The target is the retrovirus-related Pol polyprotein from transposon TNT 1-94 of the orchid Dendrobium, or possibly a single domain of it. The site is a mostly helical surface, where hydrophobic side chains lie among charged ones, together with an adjoining loop.

Target sequence: MANVKTMVTIQLTPDNHLIWKSQLLKLFTANNFDGYLMGVVLKPQKHMLSANSSVVMNPLYTSWLLVDQHLASALYSTISPSLLPYVLNLETTHDIWLAIERRLQSTNRSRLLQLKNELHQLQLGDQTMF

The binder is a nanobody of 116 residues, which starts as: QVQLVESGGGLVRTGGSLRLSCAASGSTSGIAFFKWYRQAPGLQREWIATIYSSGFPIYASSVEGRFTGSRENEETVYLYLNNLEPEDTAVYYCEVLIRGRGQSYWGQGTQVTVSS

A model of the two together, with the target as the first chain:
Amino acid sequence: MANVKTMVTIQLTPDNHLIWKSQLLKLFTANNFDGYLMGVVLKPQKHMLSANSSVVMNPLYTSWLLVDQHLASALYSTISPSLLPYVLNLETTHDIWLAIERRLQSTNRSRLLQLKNELHQLQLGDQTMF
Amino acid sequence: QVQLVESGGGLVRTGGSLRLSCAASGSTSGIAFFKWYRQAPGLQREWIATIYSSGFPIYASSVEGRFTGSRENEETVYLYLNNLEPEDTAVYYCEVLIRGRGQSYWGQGTQVTVSS
């Protein structure tokens, strides 16, 4: 399995969310892991019925979990200590991603609004900068 | 189920611009992202852009700075192709990925031809 952890060089802080996000998403997309990140590749049921009707561990669940655990570890390694308390104890890569987005979206919106107001006063008229 | 229609392709001179669109219809609740690909004759399909449900885009290095993705609404995205070169000649495909489906959905493609 590719070591995604070593390919992300920026640690997430409140000030660099957009740059970190772009780098992370490109790396996950290049390695075909973006479906885990975005919740498209769903966690399989943990147990299944065997041919003899006994309940056994689903091997698809085991395979999924190994991949997702590596991705979650890589994602955590990119998060600065100041932000870790808001994302600790989350189980899946998708859950960690959602928590980061919820936490940091308001900060980015405030900066975006400031930039849009500056552009509007310059009469540039284009609102598609982001 | 889910149908995707790409449109906006055509013939354009070097340096020209086009706007491609990708529209999803049917059972479209829960779209996670749209992806744009292209396939030139005799080459493998190449990922070029992803547009997330939030509207946030990412690009392959081959098109960054020239192509711009945007989201019109939950079921429709655009790809603006600027400063087109003959090497951009390809069929452009859209793929949508929906949470909980375990599969993605593809359109038929739209041809972009850039003449010198």

Residues are numbered sequentially along each chain, without an antibody numbering scheme. Everything said here about binding, structures and outcomes alike, comes from computational prediction rather than measurement.

In the starting model, the binder's CDR1 loop sets Phe33 against target Asp34, Met38 and Val40, and pairs Lys35 with that same aspartate. In CDR2, Tyr52, Phe56 and Ile58 gather around target Leu25. In CDR3, Leu97 meets target Val40, and Arg99 hydrogen-bonds to the backbone of target Met38. The framework contributes Trp47, resting on target Thr29, and Glu64, in a salt bridge with target Lys26.

Each variant is made from the working design, meaning the best so far, and is compared with it.

## Phenylalanine at 52

What does phenylalanine in place of Tyr52 do in the binder's CDR2? Computed binding goes down. The tyrosine lies against target Leu25 and Met38, whereas the variant cannot be placed on the target with confidence. Only the hydroxyl is removed, which suggests that this polar tip matters even beside hydrophobic partners.

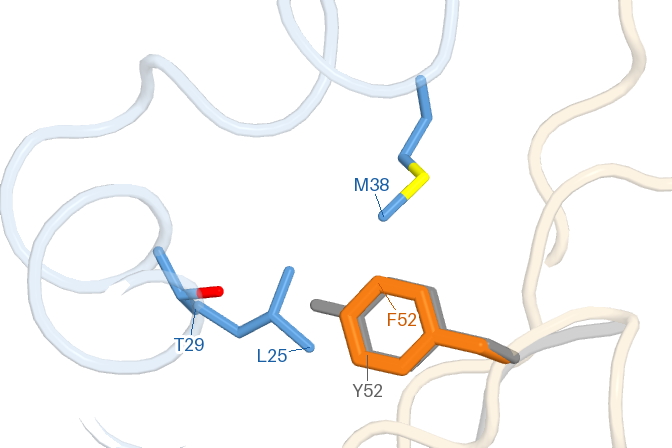
Phenylalanine (orange) in place of Tyr52 (gray), laid onto the earlier pose, with target Leu25, Thr29 and Met38 in blue. Only one of the repeated predictions is pictured each time, with dashes for its possible hydrogen bonds; the description keeps to bonds found in a majority of the models.

## Serine at 100

How does the binder fare with serine in place of Gly100, in CDR3? Predicted affinity is lower. The glycine only grazes target Gly39, Val40 and Leu42, yet with serine no reliable complex emerges. Glycine may be useful here for its small size, or for backbone angles that other residues adopt poorly.

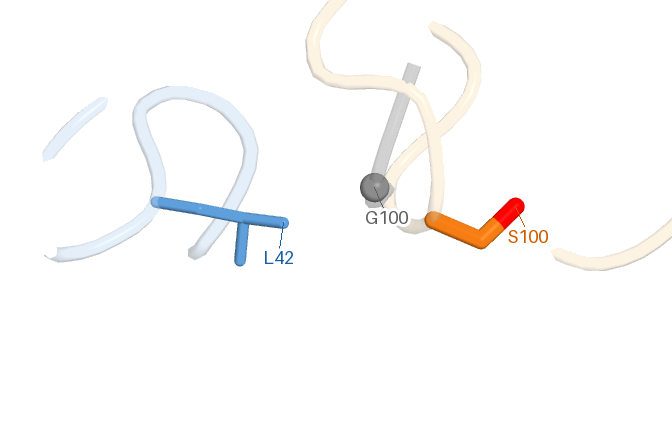
Serine in place of Gly100, laid onto the earlier pose, with target Leu42.

## Methionine at 100

What about methionine in place of the binder's Gly100? This substitution is expected to reduce affinity. A flexible hydrophobic chain could in principle reach target Leu42, but glycine's light contact with the loop gives way to an uncertain pose. A hydrophobic neighbor does not guarantee room for a side chain.

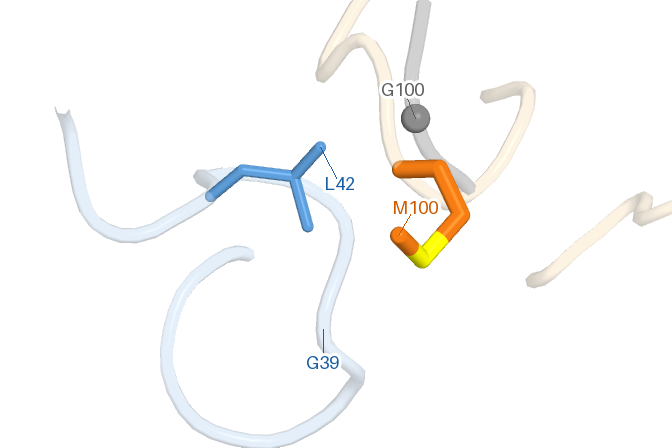
Methionine in place of Gly100, overlaid on the earlier pose, with target Gly39 and Leu42.

## Tryptophan at 56

What follows from tryptophan in place of Phe56, in CDR2? Computed binding drops. Phenylalanine spans target Leu18, Lys21, Ser22 and Leu25 along one helix face, while the tryptophan variant finds no convincing position. The larger double ring may fit that surface poorly.

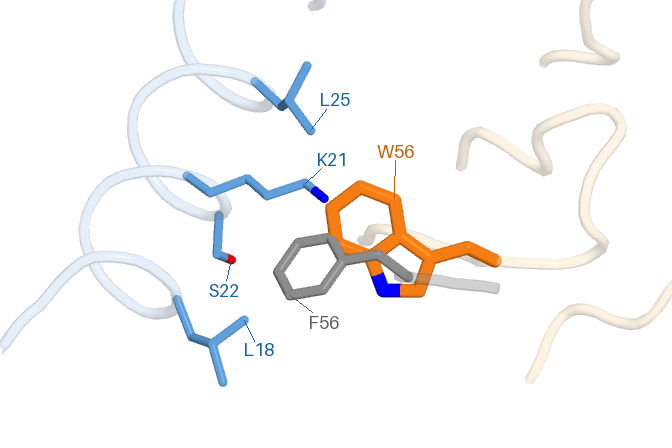
Tryptophan in place of Phe56, with target Leu18, Lys21, Ser22 and Leu25.

## Aspartate at 100

How does aspartate in place of the binder's Gly100 compare? Predicted affinity is lower here too. Where glycine skims the target loop, aspartate leaves the docking unresolved. Polar, hydrophobic and charged replacements all lose, so the difficulty is probably having a side chain at all.

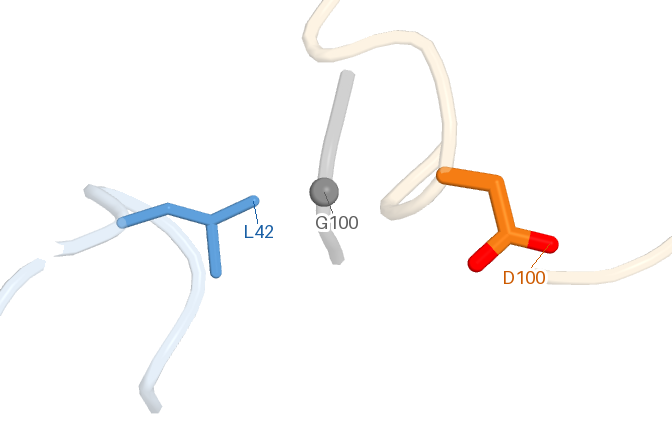
Aspartate in place of Gly100, with target Leu42.

## Methionine at 35

What is the effect of methionine in place of Lys35, in CDR1? Computed binding goes down, and the starting sequence remains the working design. Lysine forms a salt bridge with target Asp34, and the variant has no dependable pose. Methionine is similarly long but neutral, which points to the charge as the missing feature.

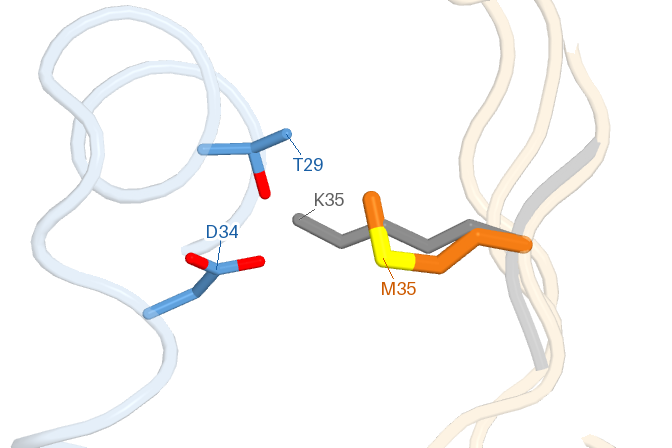
Methionine in place of Lys35, laid onto the earlier pose, with target Thr29 and Asp34.

## Tyrosine at 33

What happens with tyrosine in place of Phe33, also in CDR1? Predicted affinity is higher, and this variant becomes the working design. The ring keeps its contacts with target Asp34, Met38 and Val40, and the residue now hydrogen-bonds to target Asp34 and the backbone of target Gly35.

Backbone hydrogen bonds also appear in CDR3, joining binder Gly100 to target Gly39 and binder Gly102 to target Val40. The gain may come from the added hydroxyl, from this closer pairing of loops, or from both.

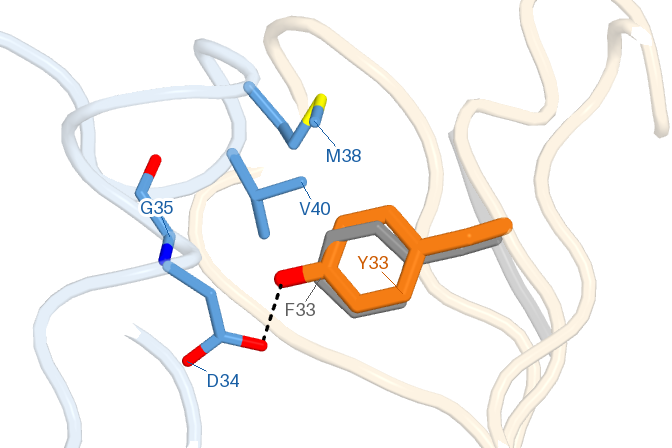
Tyrosine in place of Phe33, with target Asp34, Gly35, Met38 and Val40.

## Histidine at 102

What does histidine in place of Gly102 do in CDR3? Computed binding stays about the same, and the substitution is not kept. Histidine leans on target Val41 and Leu42, while the backbone hydrogen bond to target Val40 passes from binder position 102 to Gly100. The rearrangement seems to be an even trade.

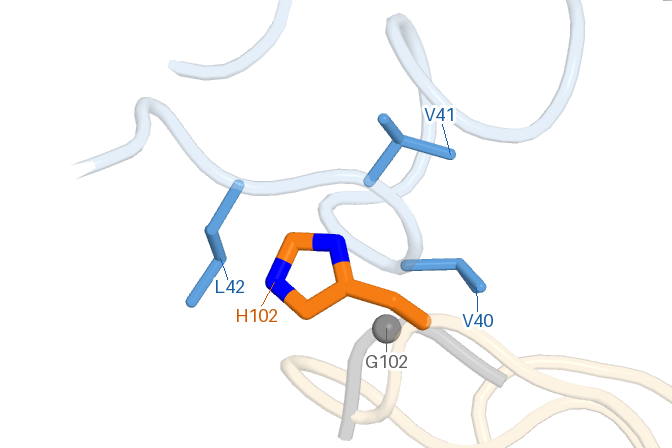
Histidine in place of Gly102, with target Val40, Val41 and Leu42.

## Methionine at 52

How does the working design respond to methionine in place of Tyr52? Its predicted affinity is far lower. The ring's packing against target Leu25 and Met38 is replaced by no trustworthy arrangement. Taken with the phenylalanine variant, this suggests that hydrophobicity alone is insufficient, and that the position favors a rigid ring with a polar tip.

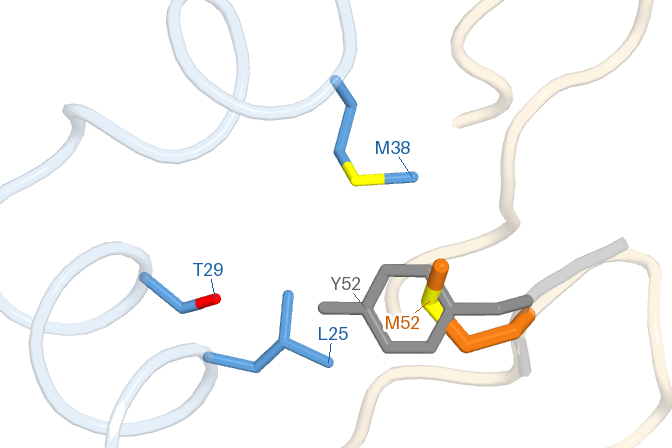
Methionine in place of Tyr52, with target Leu25, Thr29 and Met38.

## Methionine at 100, with Tyr33

Now that the binder carries Tyr33, what comes of methionine in place of Gly100? Computed binding goes down sharply. In this working design the glycine has a backbone hydrogen bond with target Gly39, and the variant cannot be docked reliably. A side chain plausibly disrupts the close approach of the two backbones.

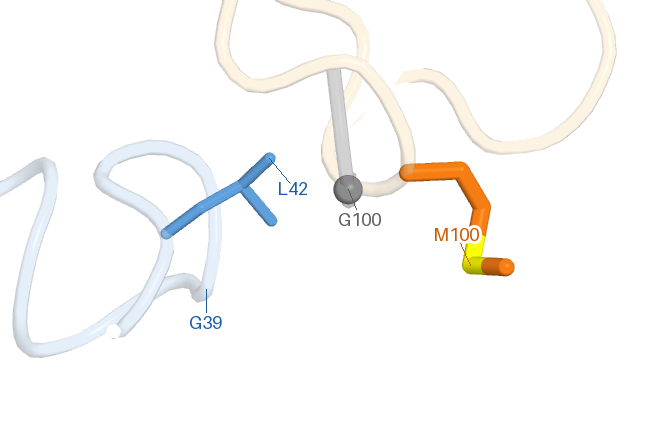
Methionine in place of Gly100, laid onto the earlier pose, with target Gly39 and Leu42.

## Glycine at 97

What results from glycine in place of Leu97, in CDR3? The substitution is expected to enhance affinity, and it joins Tyr33 in the working design. Leucine rests against target Val40, which glycine hardly reaches. Binder Tyr33 also loses its hydrogen bond and packing with target Asp34.

These losses do not explain the improvement. Removing the leucine might let CDR3 settle more comfortably, but that is conjecture.

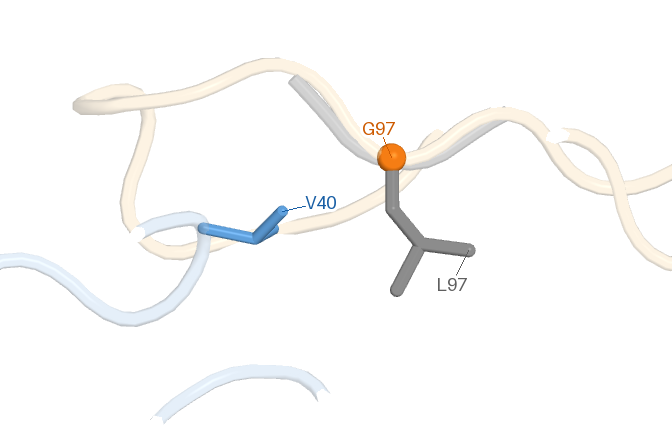
Glycine in place of Leu97, with the old binder laid onto the new pose and target Val40 drawn.

## Arginine at 103

How does arginine in place of Gln103, in CDR3, affect the design? Predicted affinity is essentially unchanged, so glutamine stays. Either residue only brushes target Val40, and the added charge appears to find no partner.

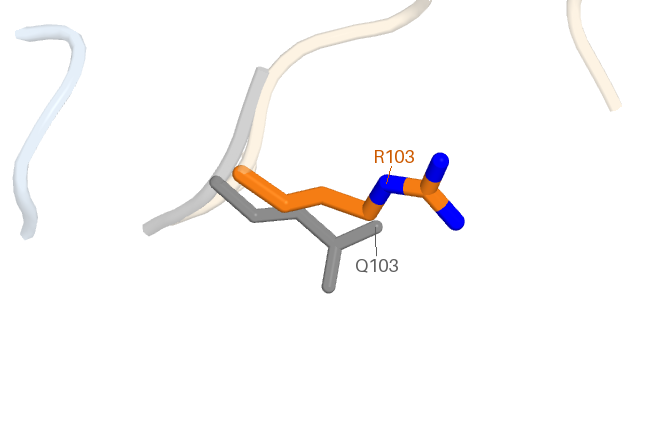
Arginine in place of Gln103, with no target residue near enough to draw.

## Valine at 98

And valine in place of Ile98, in the same binder loop? Computed binding holds roughly level, and isoleucine is retained. Both side chains make only marginal contact with target Val40, so trimming one carbon probably changes little at the interface.

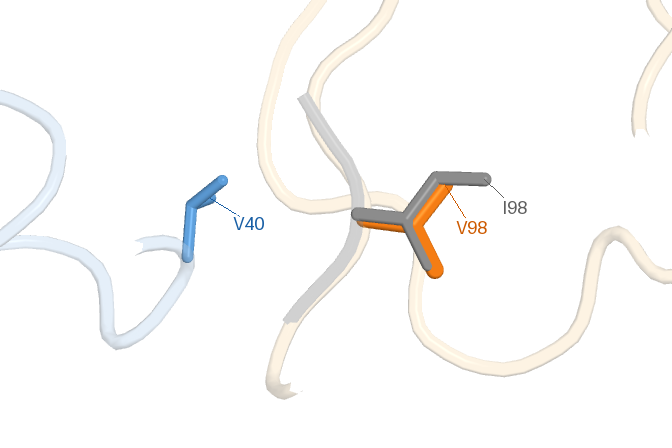
Valine in place of Ile98, with target Val40.

## Methionine at 58

What does methionine in place of Ile58 do in CDR2? It is expected to reduce affinity. Methionine touches target Leu25 and Lys26 just as isoleucine does. Nearby, binder Tyr52 gains a hydrogen bond to target Asp34, while binder Phe56 loses contact with target Lys21. The stiffer, branched isoleucine may hold CDR2 in a better position along the helix.

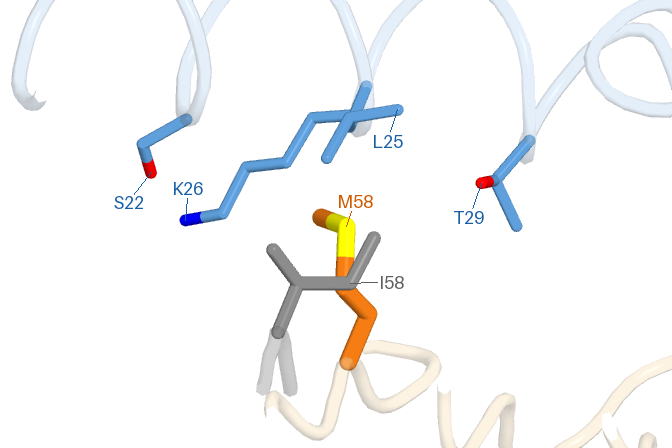
Methionine in place of Ile58, with target Ser22, Leu25, Lys26 and Thr29.

## Aspartate at 56

What happens with aspartate in place of the binder's Phe56? Predicted affinity is much lower. In the working design the ring covers target Lys21, Ser22 and Leu25. Aspartate makes no lasting contact, despite the nearby lysine, and binder Tyr33 slips off target Met38. Since tryptophan also loses, this patch seems to suit a hydrophobic group of about phenylalanine's size.

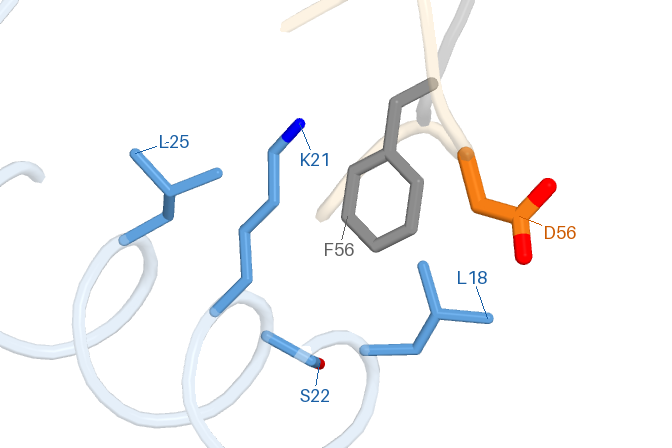
Aspartate in place of Phe56, with target Leu18, Lys21, Ser22 and Leu25.

## Glycine at 33

How does the binder do with glycine in place of Tyr33? Computed binding falls steeply. The tyrosine sits against target Met38 and Val40, and without it the complex has no well-defined arrangement. Both phenylalanine and tyrosine make these contacts, so the ring likely anchors the binder where the target's helix meets its loop.

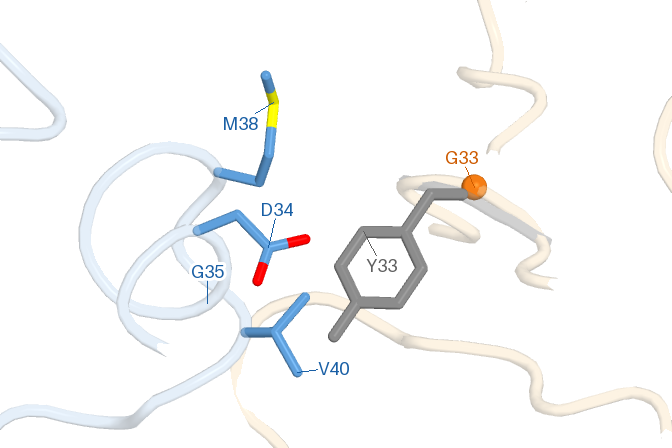
Glycine in place of Tyr33, overlaid on the earlier pose, with target Asp34, Gly35, Met38 and Val40.

## Aspartate at 54

What is the effect of aspartate in place of Ser54, in CDR2? Computed binding goes up, and the substitution is carried forward. Serine has no consistent partner, whereas aspartate forms a salt bridge with target Lys21 and a hydrogen bond to target Gln105. These apparently outweigh its closeness to the like charge of target Glu101. Unlike aspartate at binder position 56, this one reaches the lysine without sacrificing a ring.

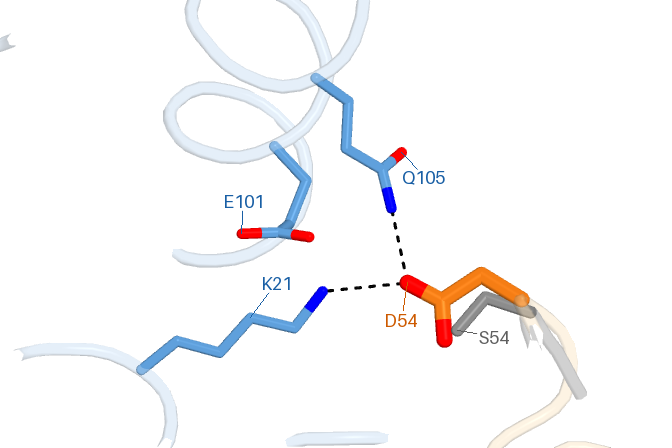
Aspartate in place of Ser54, with target Lys21, Glu101 and Gln105.

## Asparagine at 35

What comes of asparagine in place of the binder's Lys35? It is expected to reduce affinity greatly, so lysine stays. Asparagine cannot reproduce the salt bridge with target Asp34, and the binder's placement becomes uncertain. With both a polar and a hydrophobic neutral replacement losing, a positive charge with long reach looks important.

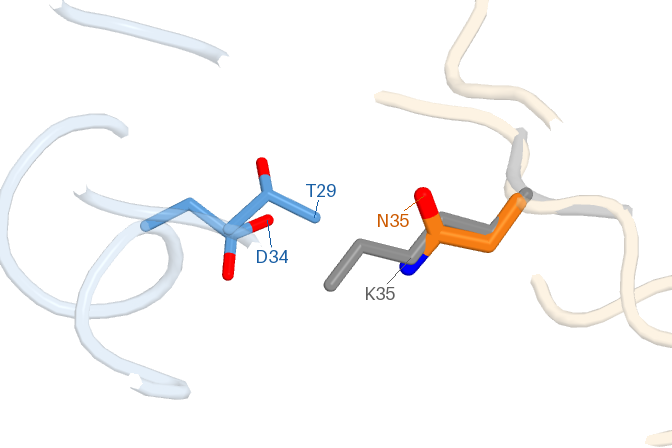
Asparagine in place of Lys35, laid onto the earlier pose, with target Thr29 and Asp34.

## The resulting design

The best design overall has tyrosine in place of Phe33, aspartate in place of Ser54 and glycine in place of Leu97. Its predicted affinity is far higher than that of the starting nanobody, although the modelled interface carries only moderate confidence.

Its sequence is: QVQLVESGGGLVRTGGSLRLSCAASGSTSGIAYFKWYRQAPGLQREWIATIYSDGFPIYASSVEGRFTGSRENEETVYLYLNNLEPEDTAVYYCEVGIRGRGQSYWGQGTQVTVSS

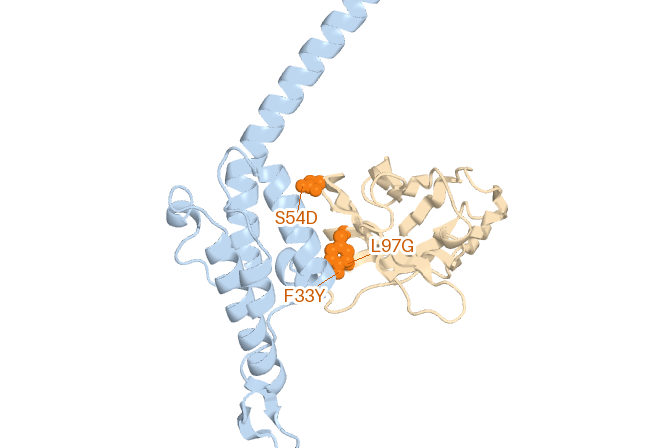
The whole final complex, with the target in pale blue, the binder in pale orange and the side chains that differ from the start as orange spheres.

## What this target wants

The predictions favor a binder with an aromatic center: Tyr33 on target Met38 and Val40, Tyr52 on target Leu25 and Met38, and Phe56 along the target helix from Leu18 to Leu25. In the final model, binder Tyr52 also hydrogen-bonds to target Thr29, a possible reason for its advantage over phenylalanine. Beside these rings, branched isoleucine is preferred to methionine at binder position 58.

Around that center, they favor complementary charges, with binder Lys35 facing target Asp34 and binder Asp54 facing target Lys21. The framework's Glu64 and Trp47 keep their contacts with target Lys26 and Thr29, though no variant tests them.

At the target loop, the models favor backbone pairing through binder Gly100 and Gly102, along with glycine over leucine at position 97. Binder positions 98, 102 and 103 each tolerate the one substitution tried, without gain.

The changes to avoid in the binder, by these predictions, are adding a side chain at 100, neutralizing 35, removing the ring at 33 or the hydroxyl at 52, and putting a bulkier ring or an acid at 56.